Designing a minibinder for a Haloarchaeobius salinus protein

A phenylalanine in a loop marks the site on this target, the NAD(P)-binding domain-containing protein from Haloarchaeobius salinus. Beside it lie the nonpolar side chains of a helix and several strands, with charged residues in the surrounding loops. Nothing here is measured: structures and effects on binding are all computed predictions.

Target sequence: MRIGIIGGAGHVGLPMGLVLADAGFSVTLIDTDEERLRTVENGEMPFSEPGGESLLESALNAGRLDTTTDAAVTADCDVVFIVIGTPIDEHHNPQMDVLLGVVDEVVDHIEEDTLLVFRSTIYPGTTNIVCDRLEDAGHEVGEDVYVT

Starting binder, 74 residues: SIRLKITEEDGKVTVKVIMPDGKEKSSTIKKSELLESAGPVDRDFMVIFALLKIALEEDDKEIAIEGIKEYFNQ

Co-folded model of the target and the binder:
Amino acid sequence: MRIGIIGGAGHVGLPMGLVLADAGFSVTLIDTDEERLRTVENGEMPFSEPGGESLLESALNAGRLDTTTDAAVTADCDVVFIVIGTPIDEHHNPQMDVLLGVVDEVVDHIEEDTLLVFRSTIYPGTTNIVCDRLEDAGHEVGEDVYVT
Amino acid sequence: SIRLKITEEDGKVTVKVIMPDGKEKSSTIKKSELLESAGPVDRDFMVIFALLKIALEEDDKEIAIEGIKEYFNQ
């Protein structure tokens, strides 16, 4: 079973990916932050997470964890987690176009039988906007896409 | 359709899947087995994780799809 994690070098996505790899899943961390991905590939945690370095070393040694900046790999996943928050610009305004652009890219690559799990963590109402975009793209929220 | 029984106690979540034919499959996720400091752990993730583990052990991803659907449609 292949699991893709969008936002996989982040404070939520990376620990999630490590525990999934430890459970026996093949995990791909997908993130735009190339420097953090490089740090992870080298077996180092890019931030403090007790227990994270041990799980990271184990996952890499087992061949259960890899990294990429390319969201097209979600086409090969059985489950995709989207674990990014709403980006905020320097004026503290939500950048919904950036978030929705990530959602659009993922839905362009995933197959109909791919389980998509989206976690919205920053604003009430972000969940509804994401659901509306997924429905406009032809997905059924609650059938093949889940938003927590 | 499948049914779920979810038990939470002492930092554990146990998910039991009851198949239409009456067969039962379960998984327990302990919060202590998860990485804590970034807060990736909540009840929803622990339930999803348990369902994914059952699906992996049974080599049947439909258990996870149907289980997650049942969990969120309660």

The binder meets the target through a loop spanning Leu34 to Asp42 and through two helices. Each design adds mutations to the current lead, initially the starting binder, and is compared with it. Mutated residues are always the binder's, and the partners they touch are the target's.

What happens with Pro40 to Phe and Leu52 to Val? In the loop, the backbone of Pro40 hydrogen-bonds to target Arg119, while Leu52 in the first helix rests against target Phe25 and Phe81.

Result: The design ranks lower. Phe40 meets target Val12 but lacks the hydrogen bond, and the shorter Val52 no longer reaches Phe81. Either loss could be responsible.

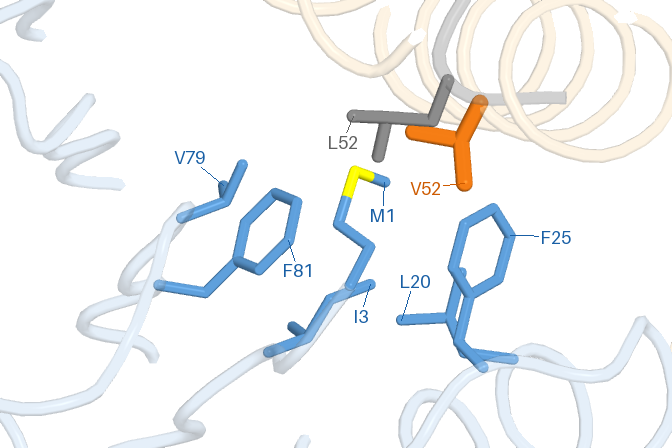
Leu52 to Val near target Phe25 and Phe81, with the old side chain gray, the new one orange and target residues blue. Here and below, any dashes link polar atoms that lie close in one sampled model; some don't hold up in repeat predictions, and the text doesn't count them.

What if Leu52 to Val comes with Ile68 to Val instead? Leu52 spans target Phe25 and Phe81, and Ile68, in the second helix, lies against target Leu115 and Tyr146.

Result: This pair is predicted to weaken binding greatly. Val68 keeps its partners, while Val52 again loses Phe81. New contacts from binder Val52 and Ala55 to target Met1 apparently cannot compensate.

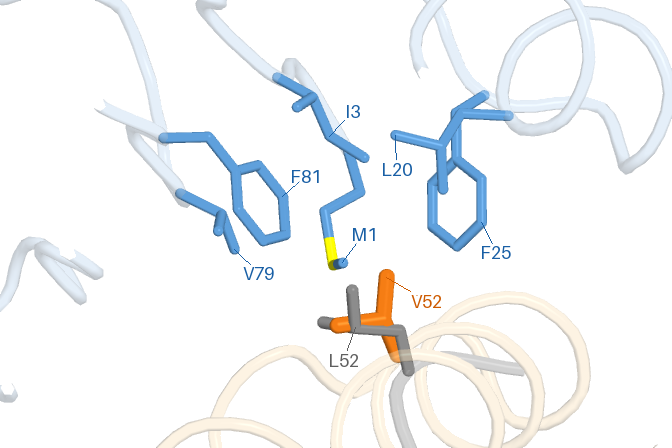
Leu52 to Val among target Met1, Phe25 and Phe81.

How do Leu35 to Tyr, Leu52 to Phe and Ile65 to Ala fare? Loop residue Leu35 nestles among target Pro15, Leu18, Val19, Glu49, Gly51, Gly52 and Leu55. Leu52 meets Phe25 and Phe81, and second-helix Ile65 only grazes the area around Leu115.

Result: They rank far worse. Phe52 gains neighbours, but Tyr35 retains only Pro15, Val19 and Glu49, and binder Glu36 and Ser37 lose their backbone hydrogen bonds to Glu49. Tyrosine may be too bulky for this hollow, displacing the loop.

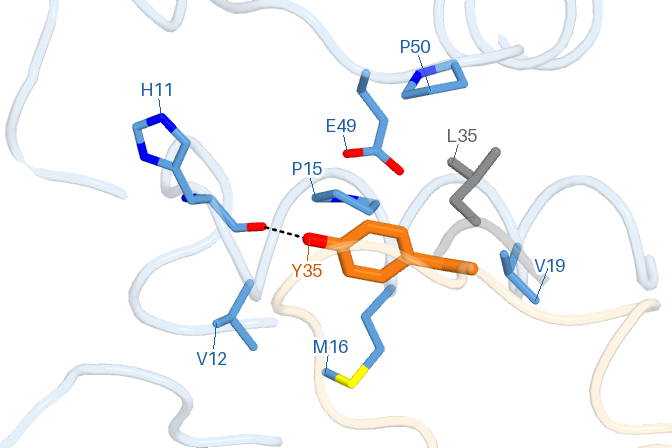
Leu35 to Tyr near target Pro15, Val19 and Glu49.

What comes of Lys53 to Leu with Lys69 to Arg? Lys53, in the first helix, brushes target Phe25. Lys69, in the second, forms a salt bridge with target Glu143 and leans on Tyr146.

Result: The pair is predicted to be neutral and is not kept. Leu53 settles against Phe25, and Arg69 preserves lysine's contacts while adding a hydrogen bond to the Glu143 backbone. Extra contacts need not improve a design.

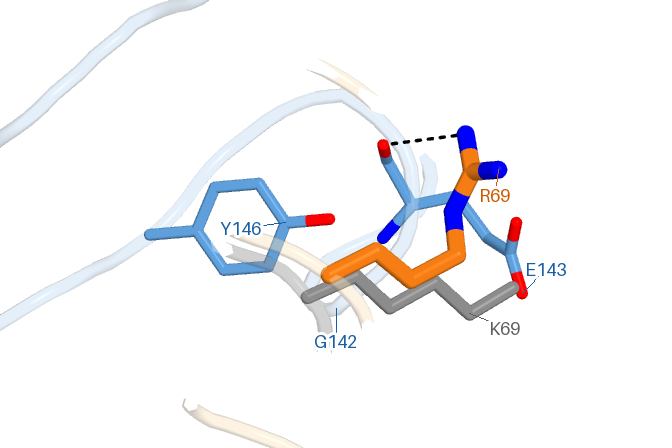
Lys69 to Arg beside target Glu143 and Tyr146.

What about Leu34 to Val and Leu56 to Phe? Leu34 in the loop touches target Val19, and Leu56 in the first helix covers target Gly24 and Phe25.

Result: The design is predicted to bind more weakly. Both new residues keep the same partners, but binder Lys61 loses its salt bridge to target Asp113, so the cost may be indirect.

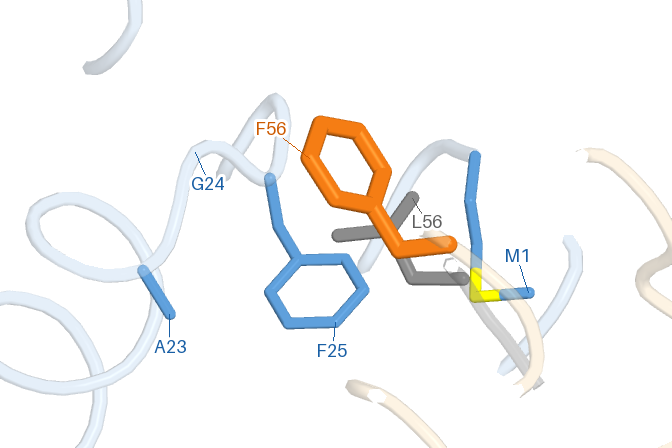
Leu56 to Phe beside target Gly24 and Phe25.

What follows from Glu33 to Pro, Leu56 to Trp and Ile65 to Leu? Loop residue Glu33 skims target Val19, Leu56 sits on Gly24 and Phe25, and Ile65 lightly touches Asp113, Leu115, Glu143 and Tyr146.

Result: The design ranks about the same, and the current lead stays. Pro33 has no steady partner, Trp56 adds target Met1, and Leu65 rests on Glu143. The binder shifts, bringing its Pro40 and Val41 onto the target helix while its Leu35 loses some packing. Gains and losses plausibly cancel.

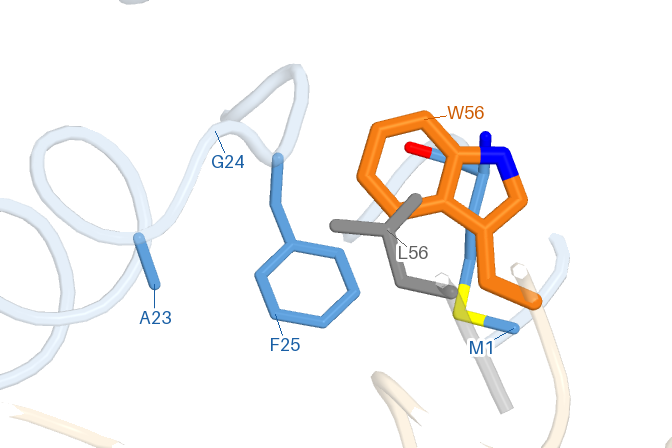
Leu56 to Trp near target Met1, Gly24 and Phe25.

How does the site respond to Leu35 to Asp, Leu52 to Glu and Lys53 to Glu? Leu35 fills the hollow by target Pro15 and Val19, Leu52 contacts Phe25 and Phe81, and Lys53 just reaches Phe25.

Result: The mutations are predicted to be strongly deleterious. The binder can no longer be placed reliably, so its new contacts are unknown. Burying carboxylates against nonpolar surfaces strips away their water without supplying new partners, which is the likely problem.

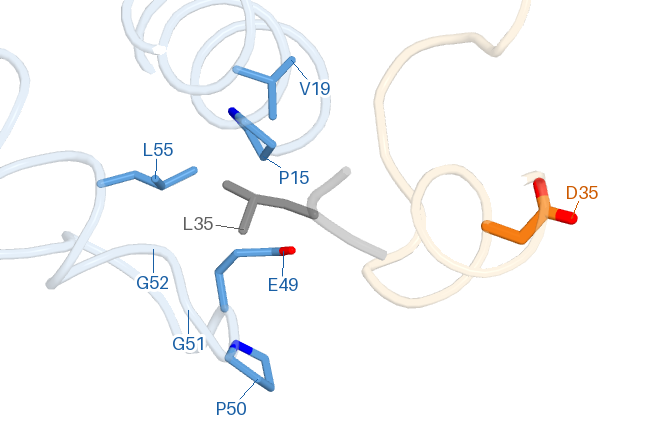
Leu35 to Asp, with the variant overlaid on the earlier pose, near target Pro15, Val19 and Glu49.

What is the effect of Phe49 to Val and Lys53 to Tyr? Phe49, in the first helix, lies across target Val19, Leu20 and Ala23, whereas Lys53 hardly meets Phe25.

Result: The design ranks worse. Tyr53 lies against target Ala23 and Phe25, but Val49 makes no lasting contact. A ring one turn along the helix seems a poor substitute for the one removed.

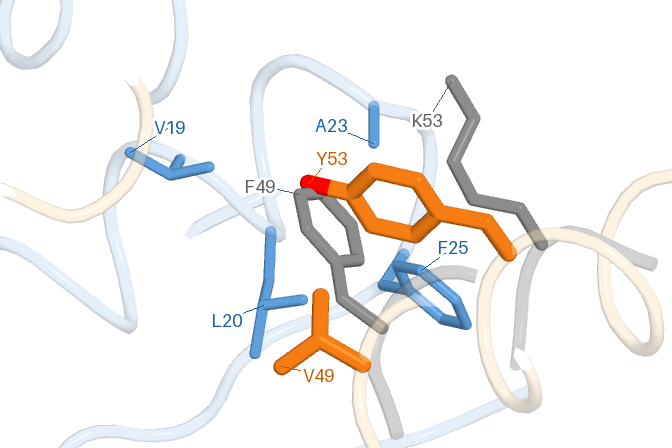
Phe49 to Val and Lys53 to Tyr near target Val19, Leu20, Ala23 and Phe25.

And Leu35 to Thr with Leu56 to Ile? Leu35 sits between the target's Pro15 helix and Glu49 loop, and Leu56 lies over Gly24 and Phe25.

Result: The pair is predicted to weaken binding. Ile56 keeps its partners, but Thr35 loses steady contact, and binder Glu36 and Ser37 stop hydrogen-bonding to Glu49. As with tyrosine, this suggests that leucine holds the neighbouring loop in place.

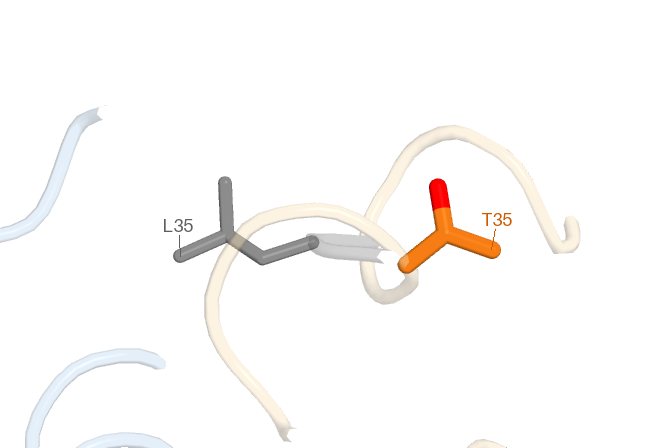
Leu35 to Thr, with the old binder overlaid on the new pose and no target residue near enough to draw.

What do Leu56 to Trp and Lys61 to Glu bring? Leu56 touches target Gly24 and Phe25, and Lys61, in the second helix, forms salt bridges with target Asp78 and Asp113.

Result: The design ranks lower. Trp56 holds only Phe25, and Glu61 puts a negative charge near Asp78. Since Trp56 also appears in a neutral design, the charge reversal is the likelier cause.

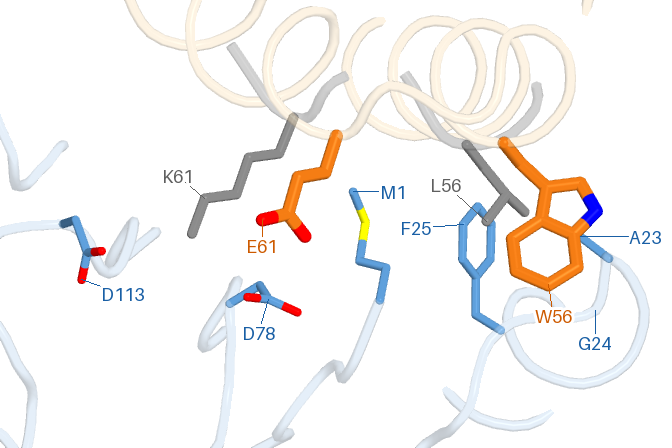
Leu56 to Trp and Lys61 to Glu with target Phe25, Asp78 and Asp113.

How about Phe45 to Pro, Phe49 to Ala and Leu52 to Ile, all in the first helix? Phe45 contacts target Met16 and Phe81, Phe49 covers Val19, Leu20 and Ala23, and Leu52 meets Phe25 and Phe81.

Result: This design is predicted to bind far more weakly. Pro45 and Ile52 both miss Phe81, and Ala49 scarcely reaches the target. A new salt bridge from binder Asp44 to target Arg119 appears unable to offset the lost packing, and proline may also disturb the helix.

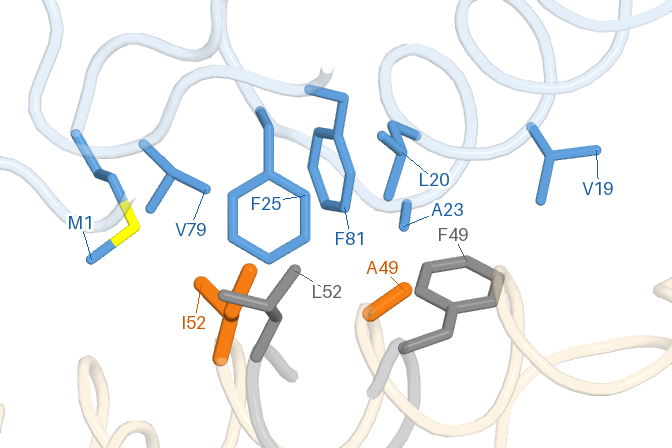
Leu52 to Ile and Phe49 to Ala near target Leu20, Phe25 and Phe81.

What happens with Gly39 to Ala, Pro40 to Val and Lys69 to Arg? Loop residue Gly39 has no steady partner, the Pro40 backbone bonds to target Arg119, and Lys69 engages Glu143 and Tyr146.

Result: The design ranks higher and becomes the current lead, carrying all three mutations forward. Ala39 touches target Val12 and takes over the backbone bond to Arg119, while Val40 lies against Pro15, Met16 and Val19. Arg69 bonds to the Glu143 backbone. Given the earlier neutral design containing Arg69, the loop's added nonpolar packing is the likelier source, though it is not tested alone.

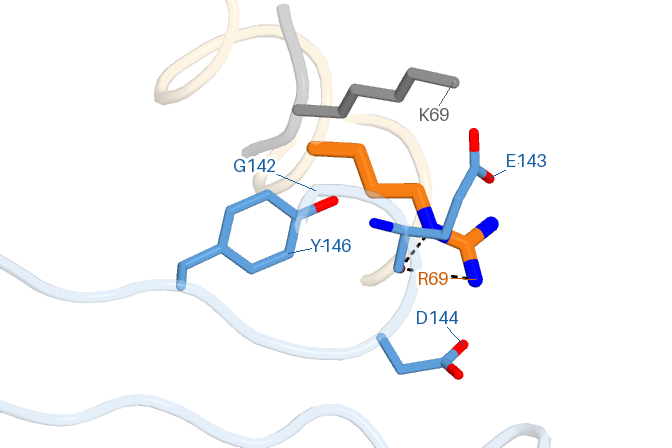
Lys69 to Arg near target Gly142, Glu143 and Tyr146.

How do Leu34 to Gln, Glu36 to Phe and Leu56 to Arg affect this lead? Here Leu34 grazes target Val19, Glu36 in the loop rests on Pro50, and Leu56 covers Gly24 and Phe25.

Result: They are predicted to be deleterious. Gln34 skims target Pro50 and Gly51, the Phe36 backbone bonds to Glu49, and binder Leu35 loses Val19. Arg56 bonds to the Gly24 backbone but approaches target Arg64. Loop rearrangement and charge repulsion could both contribute.

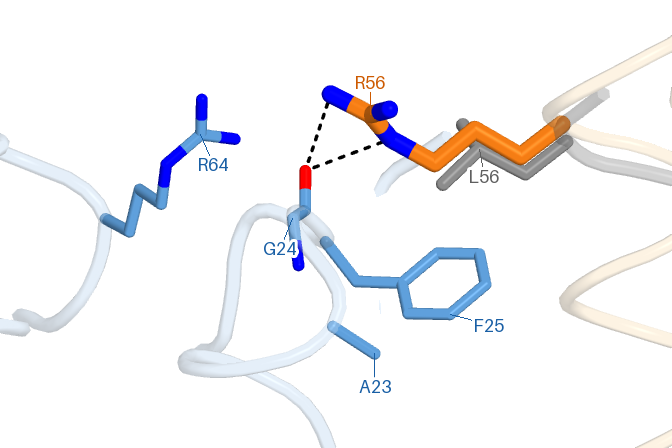
Leu56 to Arg with target Gly24, Phe25 and Arg64.

What if Glu36 to Phe and Leu56 to Arg are joined by Asp44 to Glu? Glu36 touches target Pro50, Leu56 touches Gly24 and Phe25, and first-helix Asp44 only brushes Arg119 and Thr148.

Result: The design ranks worse. Phe36 stays on Pro50, Glu44 forms a salt bridge with Arg119, and Arg56 bonds to the Ala23 backbone. Binder Ile68 loses target Tyr146, but the contacts do not clearly explain the drop.

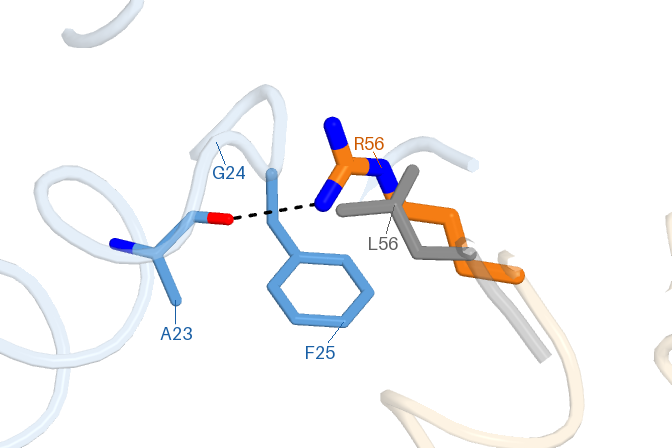
Leu56 to Arg beside target Ala23, Gly24 and Phe25.

What comes of Leu56 to Arg with Ile68 to Val? Leu56 lies on target Gly24 and Phe25, and Ile68 on Leu115 and Tyr146.

Result: The pair is predicted to strengthen binding, and both mutations join the current lead. Arg56 keeps leucine's packing and hydrogen-bonds to the backbones of both Ala23 and Gly24, as suits an arginine near a helix end. Val68 retains its partners, and binder Phe49 and Lys53 close in on target Phe25. Each mutation also appears in lower-ranked designs, so their companions probably matter, and neither can take sole credit.

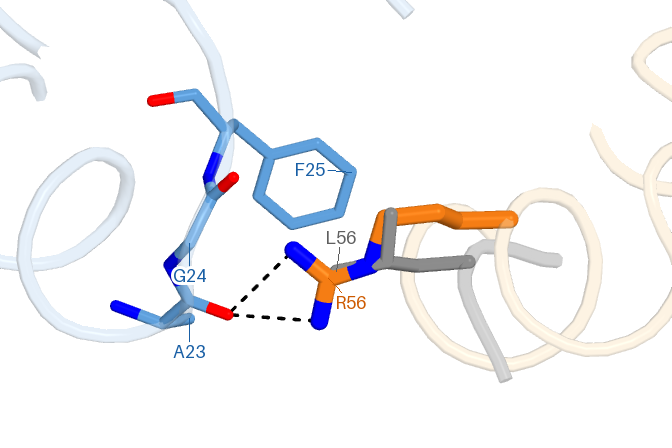
Leu56 to Arg near target Ala23, Gly24 and Phe25.

What is the effect of Ala39 to Leu and Asp42 to Gln? Ala39 touches target Val12 and bonds through its backbone to Arg119, which also forms a salt bridge with Asp42 in the binder's loop.

Result: The design ranks lower and is set aside. Leu39 lies against Val12 and Arg119 without the backbone bond, Gln42 offers only an uncharged hydrogen bond, and binder Val40 loses target Val19. Poorer pairing with Arg119 is a plausible cause.

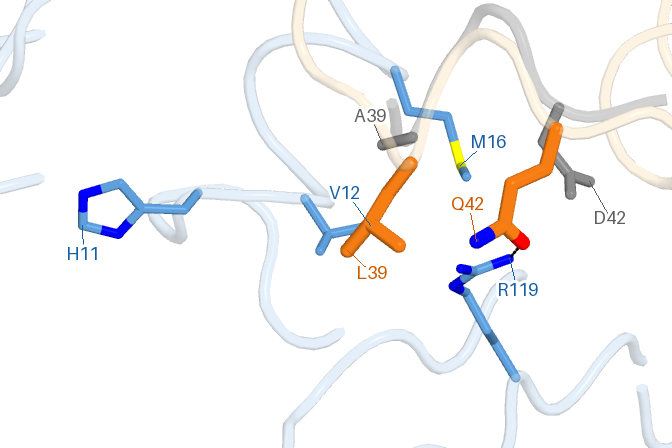
Ala39 to Leu and Asp42 to Gln near target Val12 and Arg119.

The best design overall combines Gly39 to Ala, Pro40 to Val, Leu56 to Arg, Ile68 to Val and Lys69 to Arg. It ranks far better than the starting binder, and its interface is predicted with confidence.

Final sequence: SIRLKITEEDGKVTVKVIMPDGKEKSSTIKKSELLESAAVVDRDFMVIFALLKIAREEDDKEIAIEGVREYFNQ

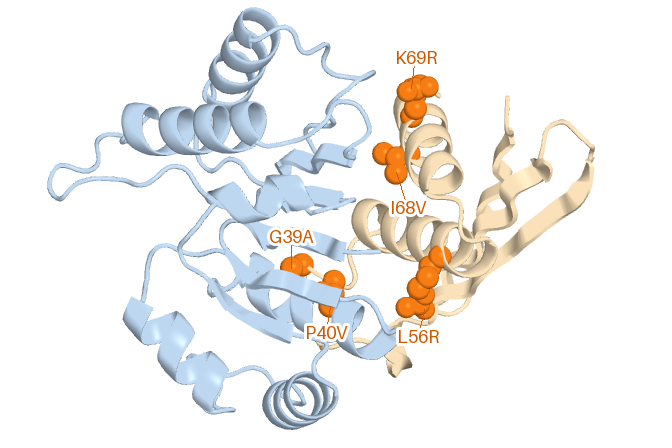
The final complex, with the target pale blue, the binder pale orange and side chains that differ from the start as orange spheres.

What does this target want from a binder? The predictions favor a nonpolar core: Leu35 in the hollow beside target Pro15 and Val19, and Phe45, Ile48, Phe49 and Leu52 across the surface that includes target Met16, Leu20, Phe25 and Phe81. In the loop, they favor compact nonpolar residues at 39 and 40, backbone hydrogen bonds to target Glu49 and Arg119, and an acidic residue at 42. At the rim they favor positive side chains, with Arg56 at the backbone of target Ala23 and Gly24, Lys61 between target Asp78 and Asp113, and lysine or arginine at 69 facing target Glu143. Valine at 68 is enough to reach target Leu115 and Tyr146.

Because the mutations come in groups, lessons about single positions remain inferences. The predictions disfavor designs that replace Leu35 or Leu52, shrink Phe45 or Phe49, bury acidic groups in the core, reverse the charge at 61 or remove it at 42. They favor new contacts most when the existing core stays intact.